# Side-chain swaps in a minibinder against a TusC sulfur relay protein

A phenylalanine on the target's last strand lay amid the modelled binding site, with both helices of a 74-residue minibinder resting against it. The target was the TusC component (DsrF/TusC family) of a sulfur relay complex from Bacillales.

Target sequence: MAKSVAVIIEHSPMNTHRTSEGLRMSVGLVLGKHDVQVLLFGEAAPAALPTTPALVSAHELQKHIKALVMLKRRVIAEAEALNTLGLTESELLKGVERMSRTEMIRLVREADAVFRY

Starting binder: SRQERAVELAQEILNEAIDGFKALIELAKEMEEDDDSDLSDDEKELIRLQIDSLPVLEAFLAGIKDHPDLVVNN

Computed backbone of the complex, before any changes:
């Protein structure tokens, strides 16, 4: 039976591999036919940008996000986090949604299972 | 406990995803054998990324009991 799955990613893509590991796992979870949503909270929200300042392979992050969108899965970035970083009007990667933190938390609470990176 | 139930569900989800690799492995073999396949560059890259996800799924599954904080209790 298909399950709704939320993958929370909270770590900055600039100084840790956790963001890329969470995205890679999310791509794999789709193989189970689960309804996977990737939620980029806080410091992870910049992973949604076309040009992420990179100590960590920014193009790999973009490829995984593109893959999730191609697989018709939602990738969602916290609007308040982007606003705090001065990125309110920044264009996100194609298909990525900008959403309030409150609404993102509602998605987490409604999911059958929640993974946290 | 609620945490134990959350871990068990996470394990089930991970195992279901790992089971999905059977068809993907066959598609990957076809890509290696046929350079003029109808798949776009983006679709080929998607398949590569999906195949590359398997070690991450296996590592998460192997470690989940020792690190239950990686699963949120809803």
């Amino acid at each position: 039976m298909a399950k709704s799955v939320a993958v929370i990613i909270e770590h900055s893509p600039m100084n840790t591999h956790r963001t890329s590991e969470g995205l890679r796992m999310s791509v794999g979870l789709v193989l189970g036919k689960h309804d996977v949503q990737v939620l980029l909270f806080g410091e992870a929200a910049p992973a949604a940008l076309p040009t992420t300042p990179a100590l960590v392979s920014a193009h790999e992050l973009q490829k995984h996000i593109k893959a999730l969108v191609m697989l018709k899965r939602r990738v969602i970035a916290e609007a308040e986090a982007l606003n705090t970083l001065g990125l309110t009007e920044s264009e996100l990667l194609k298909g990525v949604e900008r959403m309030s933190r409150t609404e993102m938390i509602r998605l987490v609470r409604e999911a059958d299972a929640v993974f946290r990176y | 406990s609620r945490q134990e139930r959350a871990v068990e569900l996470a394990q089930e989800i991970l195992n279901e995803a790992i089971d999905g690799f059977k068809a993907l492995i066959e598609l990957a073999k076809e890509m290696e054998e046929d350079d003029d396949s109808d798949l776009s560059d983006d679709e080929k890259e998607l398949i590569r990324l999906q195949i590359d996800s398997l070690p991450v799924l296996e590592a998460f599954l192997a470690g989940i009991k020792d690190h239950p904080d990686l699963v949120v209790n809803n």

That residue, Phe115, shared the site with two target helices, which presented Met25 and Leu31 on one and Lys63 and Leu71 on the other. All structures and binding effects described here came from computation, not from experiment. Each variant was built on, and compared with, the baseline: the best design up to that point.

## E16Q and G20Y

Together, E16Q and G20Y left predicted binding about the same. On the binder's first helix, Gln16 kept the hydrogen bond to target His34 but gave up the salt bridge to target Lys3, as did binder Glu12. Tyr20 reached target Leu31 and Lys33, where glycine had offered almost nothing. Gains and losses may have cancelled, and neither swap was kept.

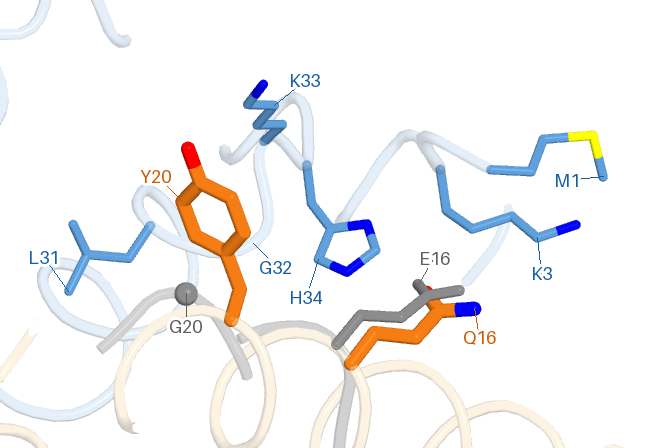
E16Q and G20Y, with old side chains in gray, new ones in orange, and target residues including Lys3, Leu31, Lys33 and His34 in blue. Here and below, any dashes link polar atoms that lie close in one sampled model; some don't hold up in repeat predictions, and the text doesn't count them.

## V72E

V72E was predicted to boost binding. In the binder's short strand, Val72 had formed a backbone hydrogen bond with target Val114 and leaned against both that residue and target Arg116. Glutamate preserved the Val114 contacts and added a salt bridge to Arg116, which probably explained the gain. This variant became the baseline.

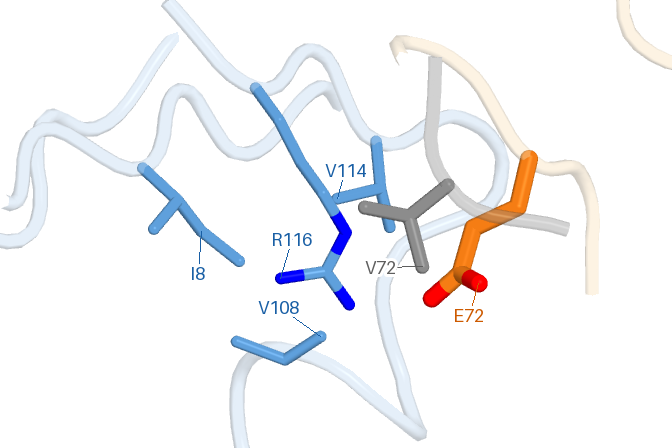
V72E beside target Ile8, Val108, Val114 and Arg116.

## F60D

The F60D variant came out behind in the prediction. From the binder's second helix, Phe60 had nestled against target Met25, Phe115 and Tyr117, whereas aspartate made only a hydrogen bond to Tyr117. A small, charged group was apparently a poor substitute for a ring covering this hydrophobic patch.

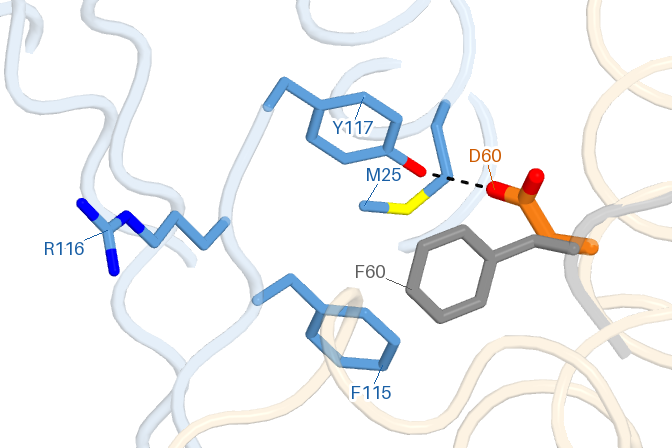
F60D with target Met25, Phe115, Arg116 and Tyr117.

## E12Y

The predicted effect of E12Y was neutral. In this baseline, Glu12 on the binder's first helix only grazed target Lys3, and tyrosine merely brushed target Met1 and His34. With so little contact either way, the position seemed peripheral, and glutamate stayed.

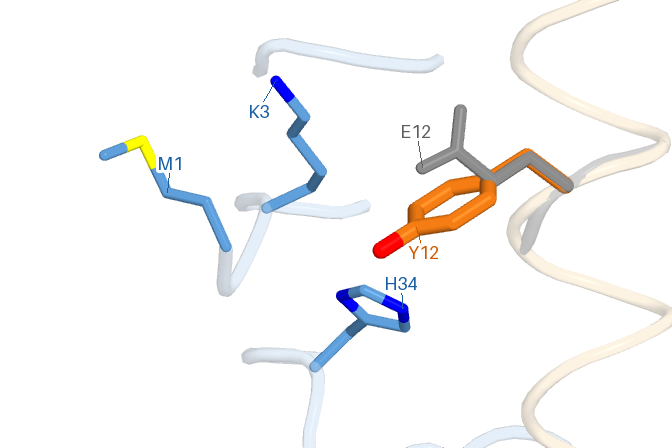
E12Y near target Met1, Lys3 and His34.

## A10M

A10M was predicted to destabilize the complex. Both alanine and methionine at this first-helix position sat against target Phe115. Although some contacts appeared nearby, binder Leu70 lost its backbone hydrogen bond to target Arg116, and the second helix lost some packing. The longer side chain may have crowded a close fit.

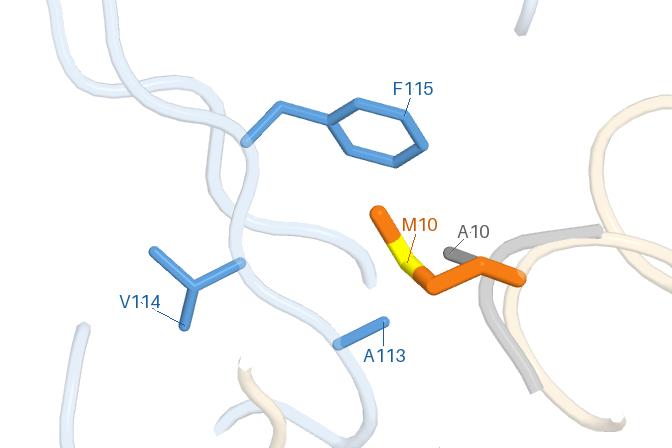
A10M facing target Ala113, Val114 and Phe115.

## D52Y

D52Y made no appreciable difference to predicted binding and was not retained. On the binder's second helix, aspartate and tyrosine alike hardly reached target Arg24, so the ring presumably found no useful surface to cover.

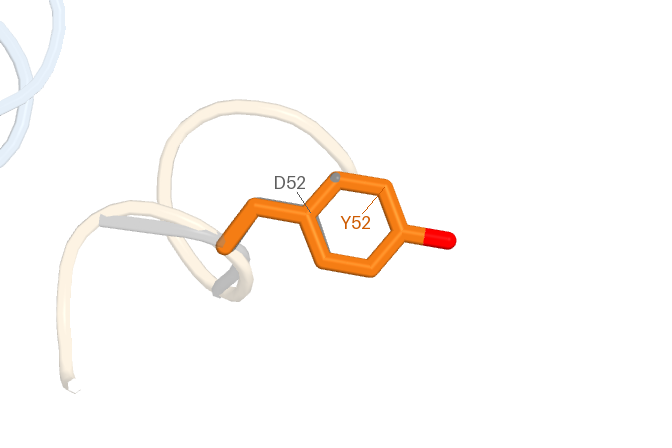
D52Y, with no target residue close enough to be drawn.

## L46E

With L46E, the design was expected to be a weaker binder. Leu46, on the binder's second helix, had lain against target Ala67 and Leu71, and glutamate held on to Leu71 alone. Moving a charge out of water and onto a nonpolar surface is costly, which likely contributed.

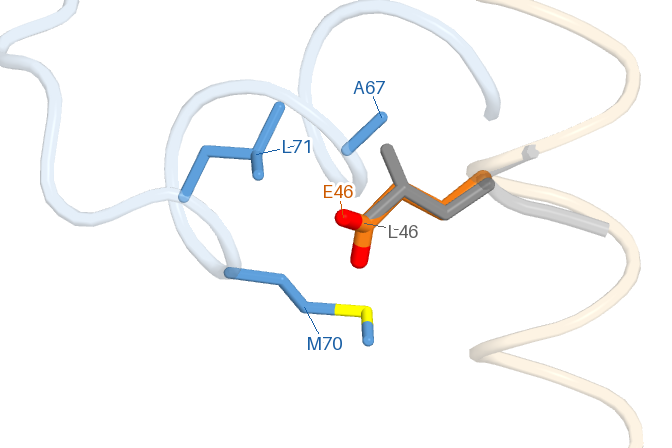
L46E opposite target Ala67, Met70 and Leu71.

## Q50V and S53A

Combining Q50V with S53A had a negative predicted effect. On the binder's second helix, Val50 touched target Val27 and Leu31 as glutamine had, but Ala53 largely lost serine's contact with target Arg24. Binder Leu57 also parted from target Leu29. A more hydrophobic face did not ensure a better fit, though neither swap could be blamed individually.

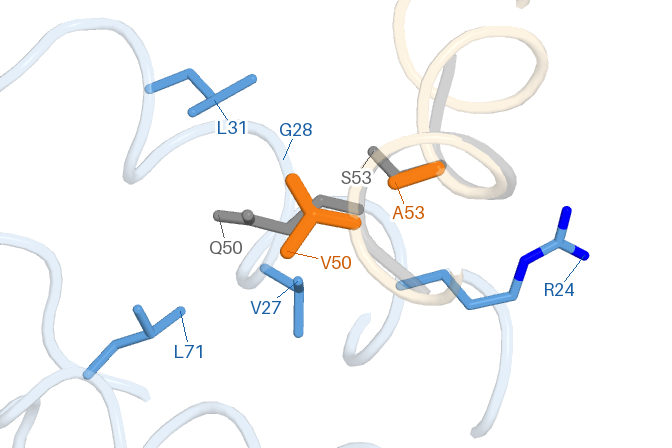
Q50V and S53A among target Arg24, Val27, Gly28 and Leu31.

## D42H and E45M

D42H and E45M were jointly predicted to diminish binding. Near the start of the binder's second helix, His42 retained aspartate's contact with target Met70, while Met45 replaced a salt bridge to target Lys63 with simple packing. Losing that charge pair was a plausible cause, but the swaps were not tested separately.

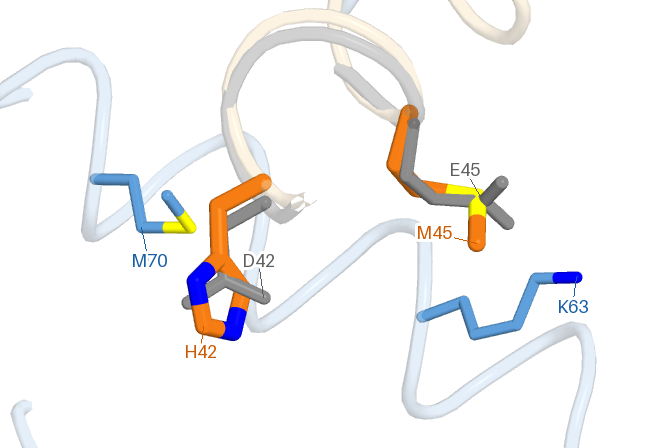
D42H and E45M alongside target Lys63 and Met70.

## M31I and G63R

The variant carrying M31I and G63R came out ahead in the prediction. Position 31, on the binder's first helix, had no lasting target contact before or after. Arg63, on the second helix, approached target Arg18, a pairing of like charges that would ordinarily repel, where glycine had made no steady contact. The contacts did not explain the gain. Both swaps joined V72E in the baseline.

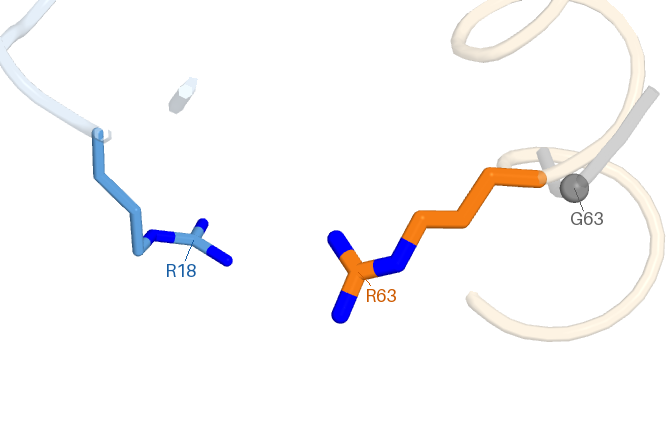
G63R near target Arg18.

## D69E

Predicted binding held level with D69E. Either acid in this binder loop only skimmed target Arg116, so the extra length brought no new interaction, and aspartate remained.

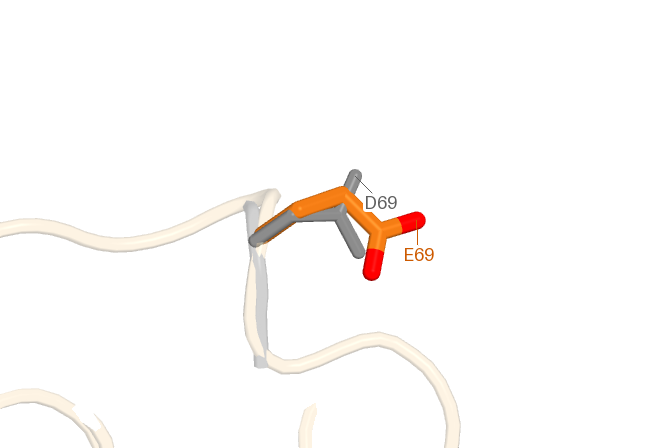
D69E, with no target residue near enough to appear.

## L46F and V56I

Pairing L46F with V56I, both on the binder's second helix, was predicted to destabilize the complex. Ile56 kept valine's partners and added target Glu21. Phe46 still met target Ala67 and Leu71 but lost Met70, which leucine touched in this baseline, and binder Asp42 lost its hold on target Lys66 and Met70. The ring may have fitted poorly, although its effect was not isolated.

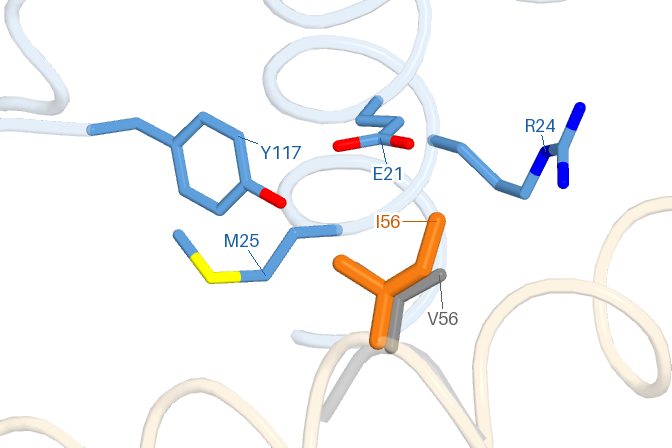
V56I with target Glu21, Arg24, Met25 and Tyr117.

## A10V and L24Y

A10V with L24Y fell behind the baseline in the prediction. These first-helix positions kept their respective target partners, Phe115 and Leu31. Other contacts shifted, with binder Ile13 losing Phe115 and binder Gln50 losing target Val27. Crowding at position 10 would agree with A10M, but Tyr24 could also have contributed.

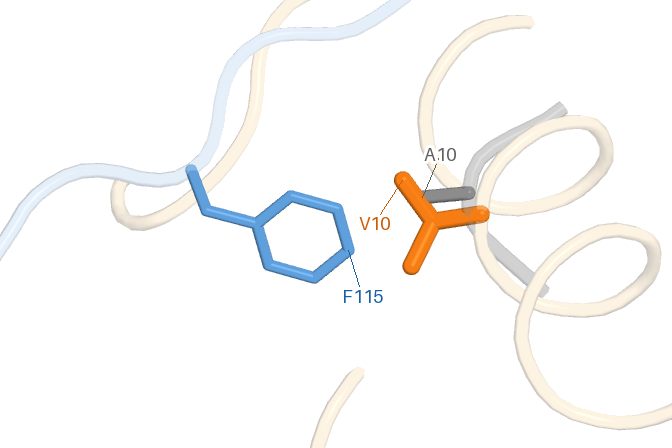
A10V against target Phe115.

## I13E and D69T

The design with I13E and D69T was expected to be a far weaker binder. Ile13, on the binder's first helix, had been tucked among target Lys3, Val5, His34 and Phe115, while the loop residue Asp69 scarcely met the target. The variant could not be placed reliably, so its contacts were unknown. Burying a charge at position 13 seemed the likelier cause.

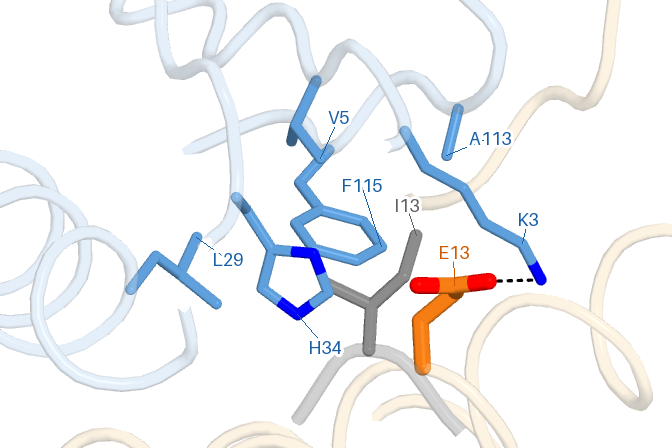
I13E amid target Lys3, Val5, His34 and Phe115.

## D42N and E43I

D42N plus E43I came out roughly even in the prediction, and the baseline stood. On the binder's second helix, Asn42 gave up this baseline's salt bridge to target Lys66 and most of its contact with target Met70. Position 43 stayed marginal. The salt bridge thus appeared dispensable, unless Ile43 somehow compensated.

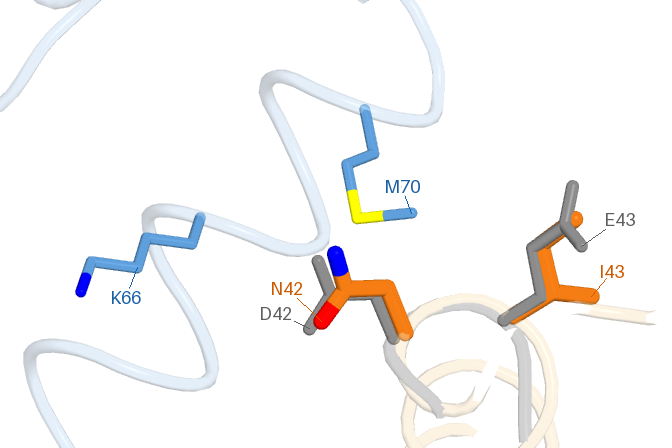
D42N and E43I near target Lys66 and Met70.

## L14D and F60I

L14D and F60I together were predicted to diminish binding sharply. Binder Leu14 and Phe60, one on each helix, had both pressed against target Phe115. No trustworthy arrangement of the new complex emerged. Adding a charge while removing a ring probably disrupted this hydrophobic cluster, with each swap's share unresolved.

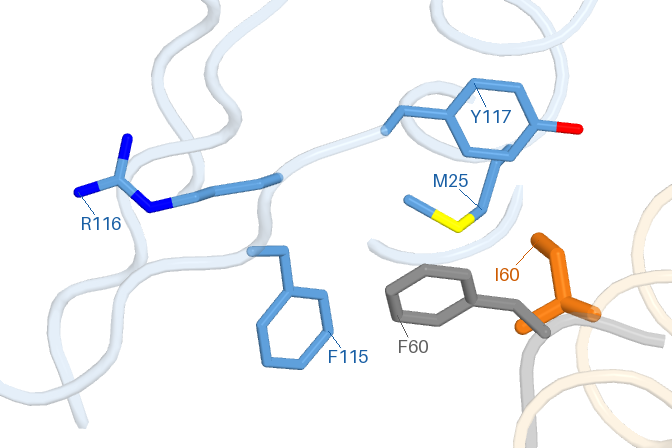
F60I, laid onto the earlier design's pose, with target Met25, Phe115, Arg116 and Tyr117.

## The resulting design

The best design carried M31I, G63R and V72E, and was expected to be a far stronger binder than the start.

Final sequence: SRQERAVELAQEILNEAIDGFKALIELAKEIEEDDDSDLSDDEKELIRLQIDSLPVLEAFLARIKDHPDLVENN

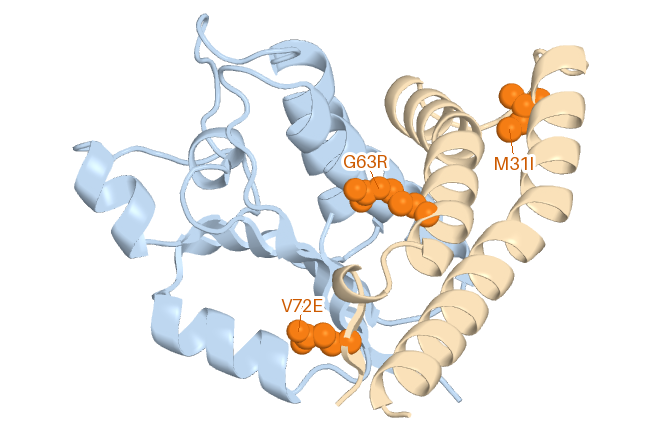
The whole final complex, with the target in pale blue, the binder in pale orange, and side chains that differ from the start as orange spheres.

## What the target wanted from a binder

The predictions favored a hydrophobic cluster around target Phe115, built from a small binder Ala10, aliphatic Ile13 and Leu14, and aromatic Phe60. Binder Leu46 suited a second nonpolar patch at target Ala67 and Leu71.

Among polar contacts, the clearest preference was for binder Glu72 opposite target Arg116. Support for binder Glu45, Gln50 and Ser53 came only from paired swaps, as did the unexplained benefit of Ile31 with Arg63. Binder positions 12, 52 and 69 tolerated the swaps tried without gaining from them.

The predictions argued against enlarging binder position 10 and against placing acidic side chains on the hydrophobic face, at positions 46 and 60 and probably at 13 and 14.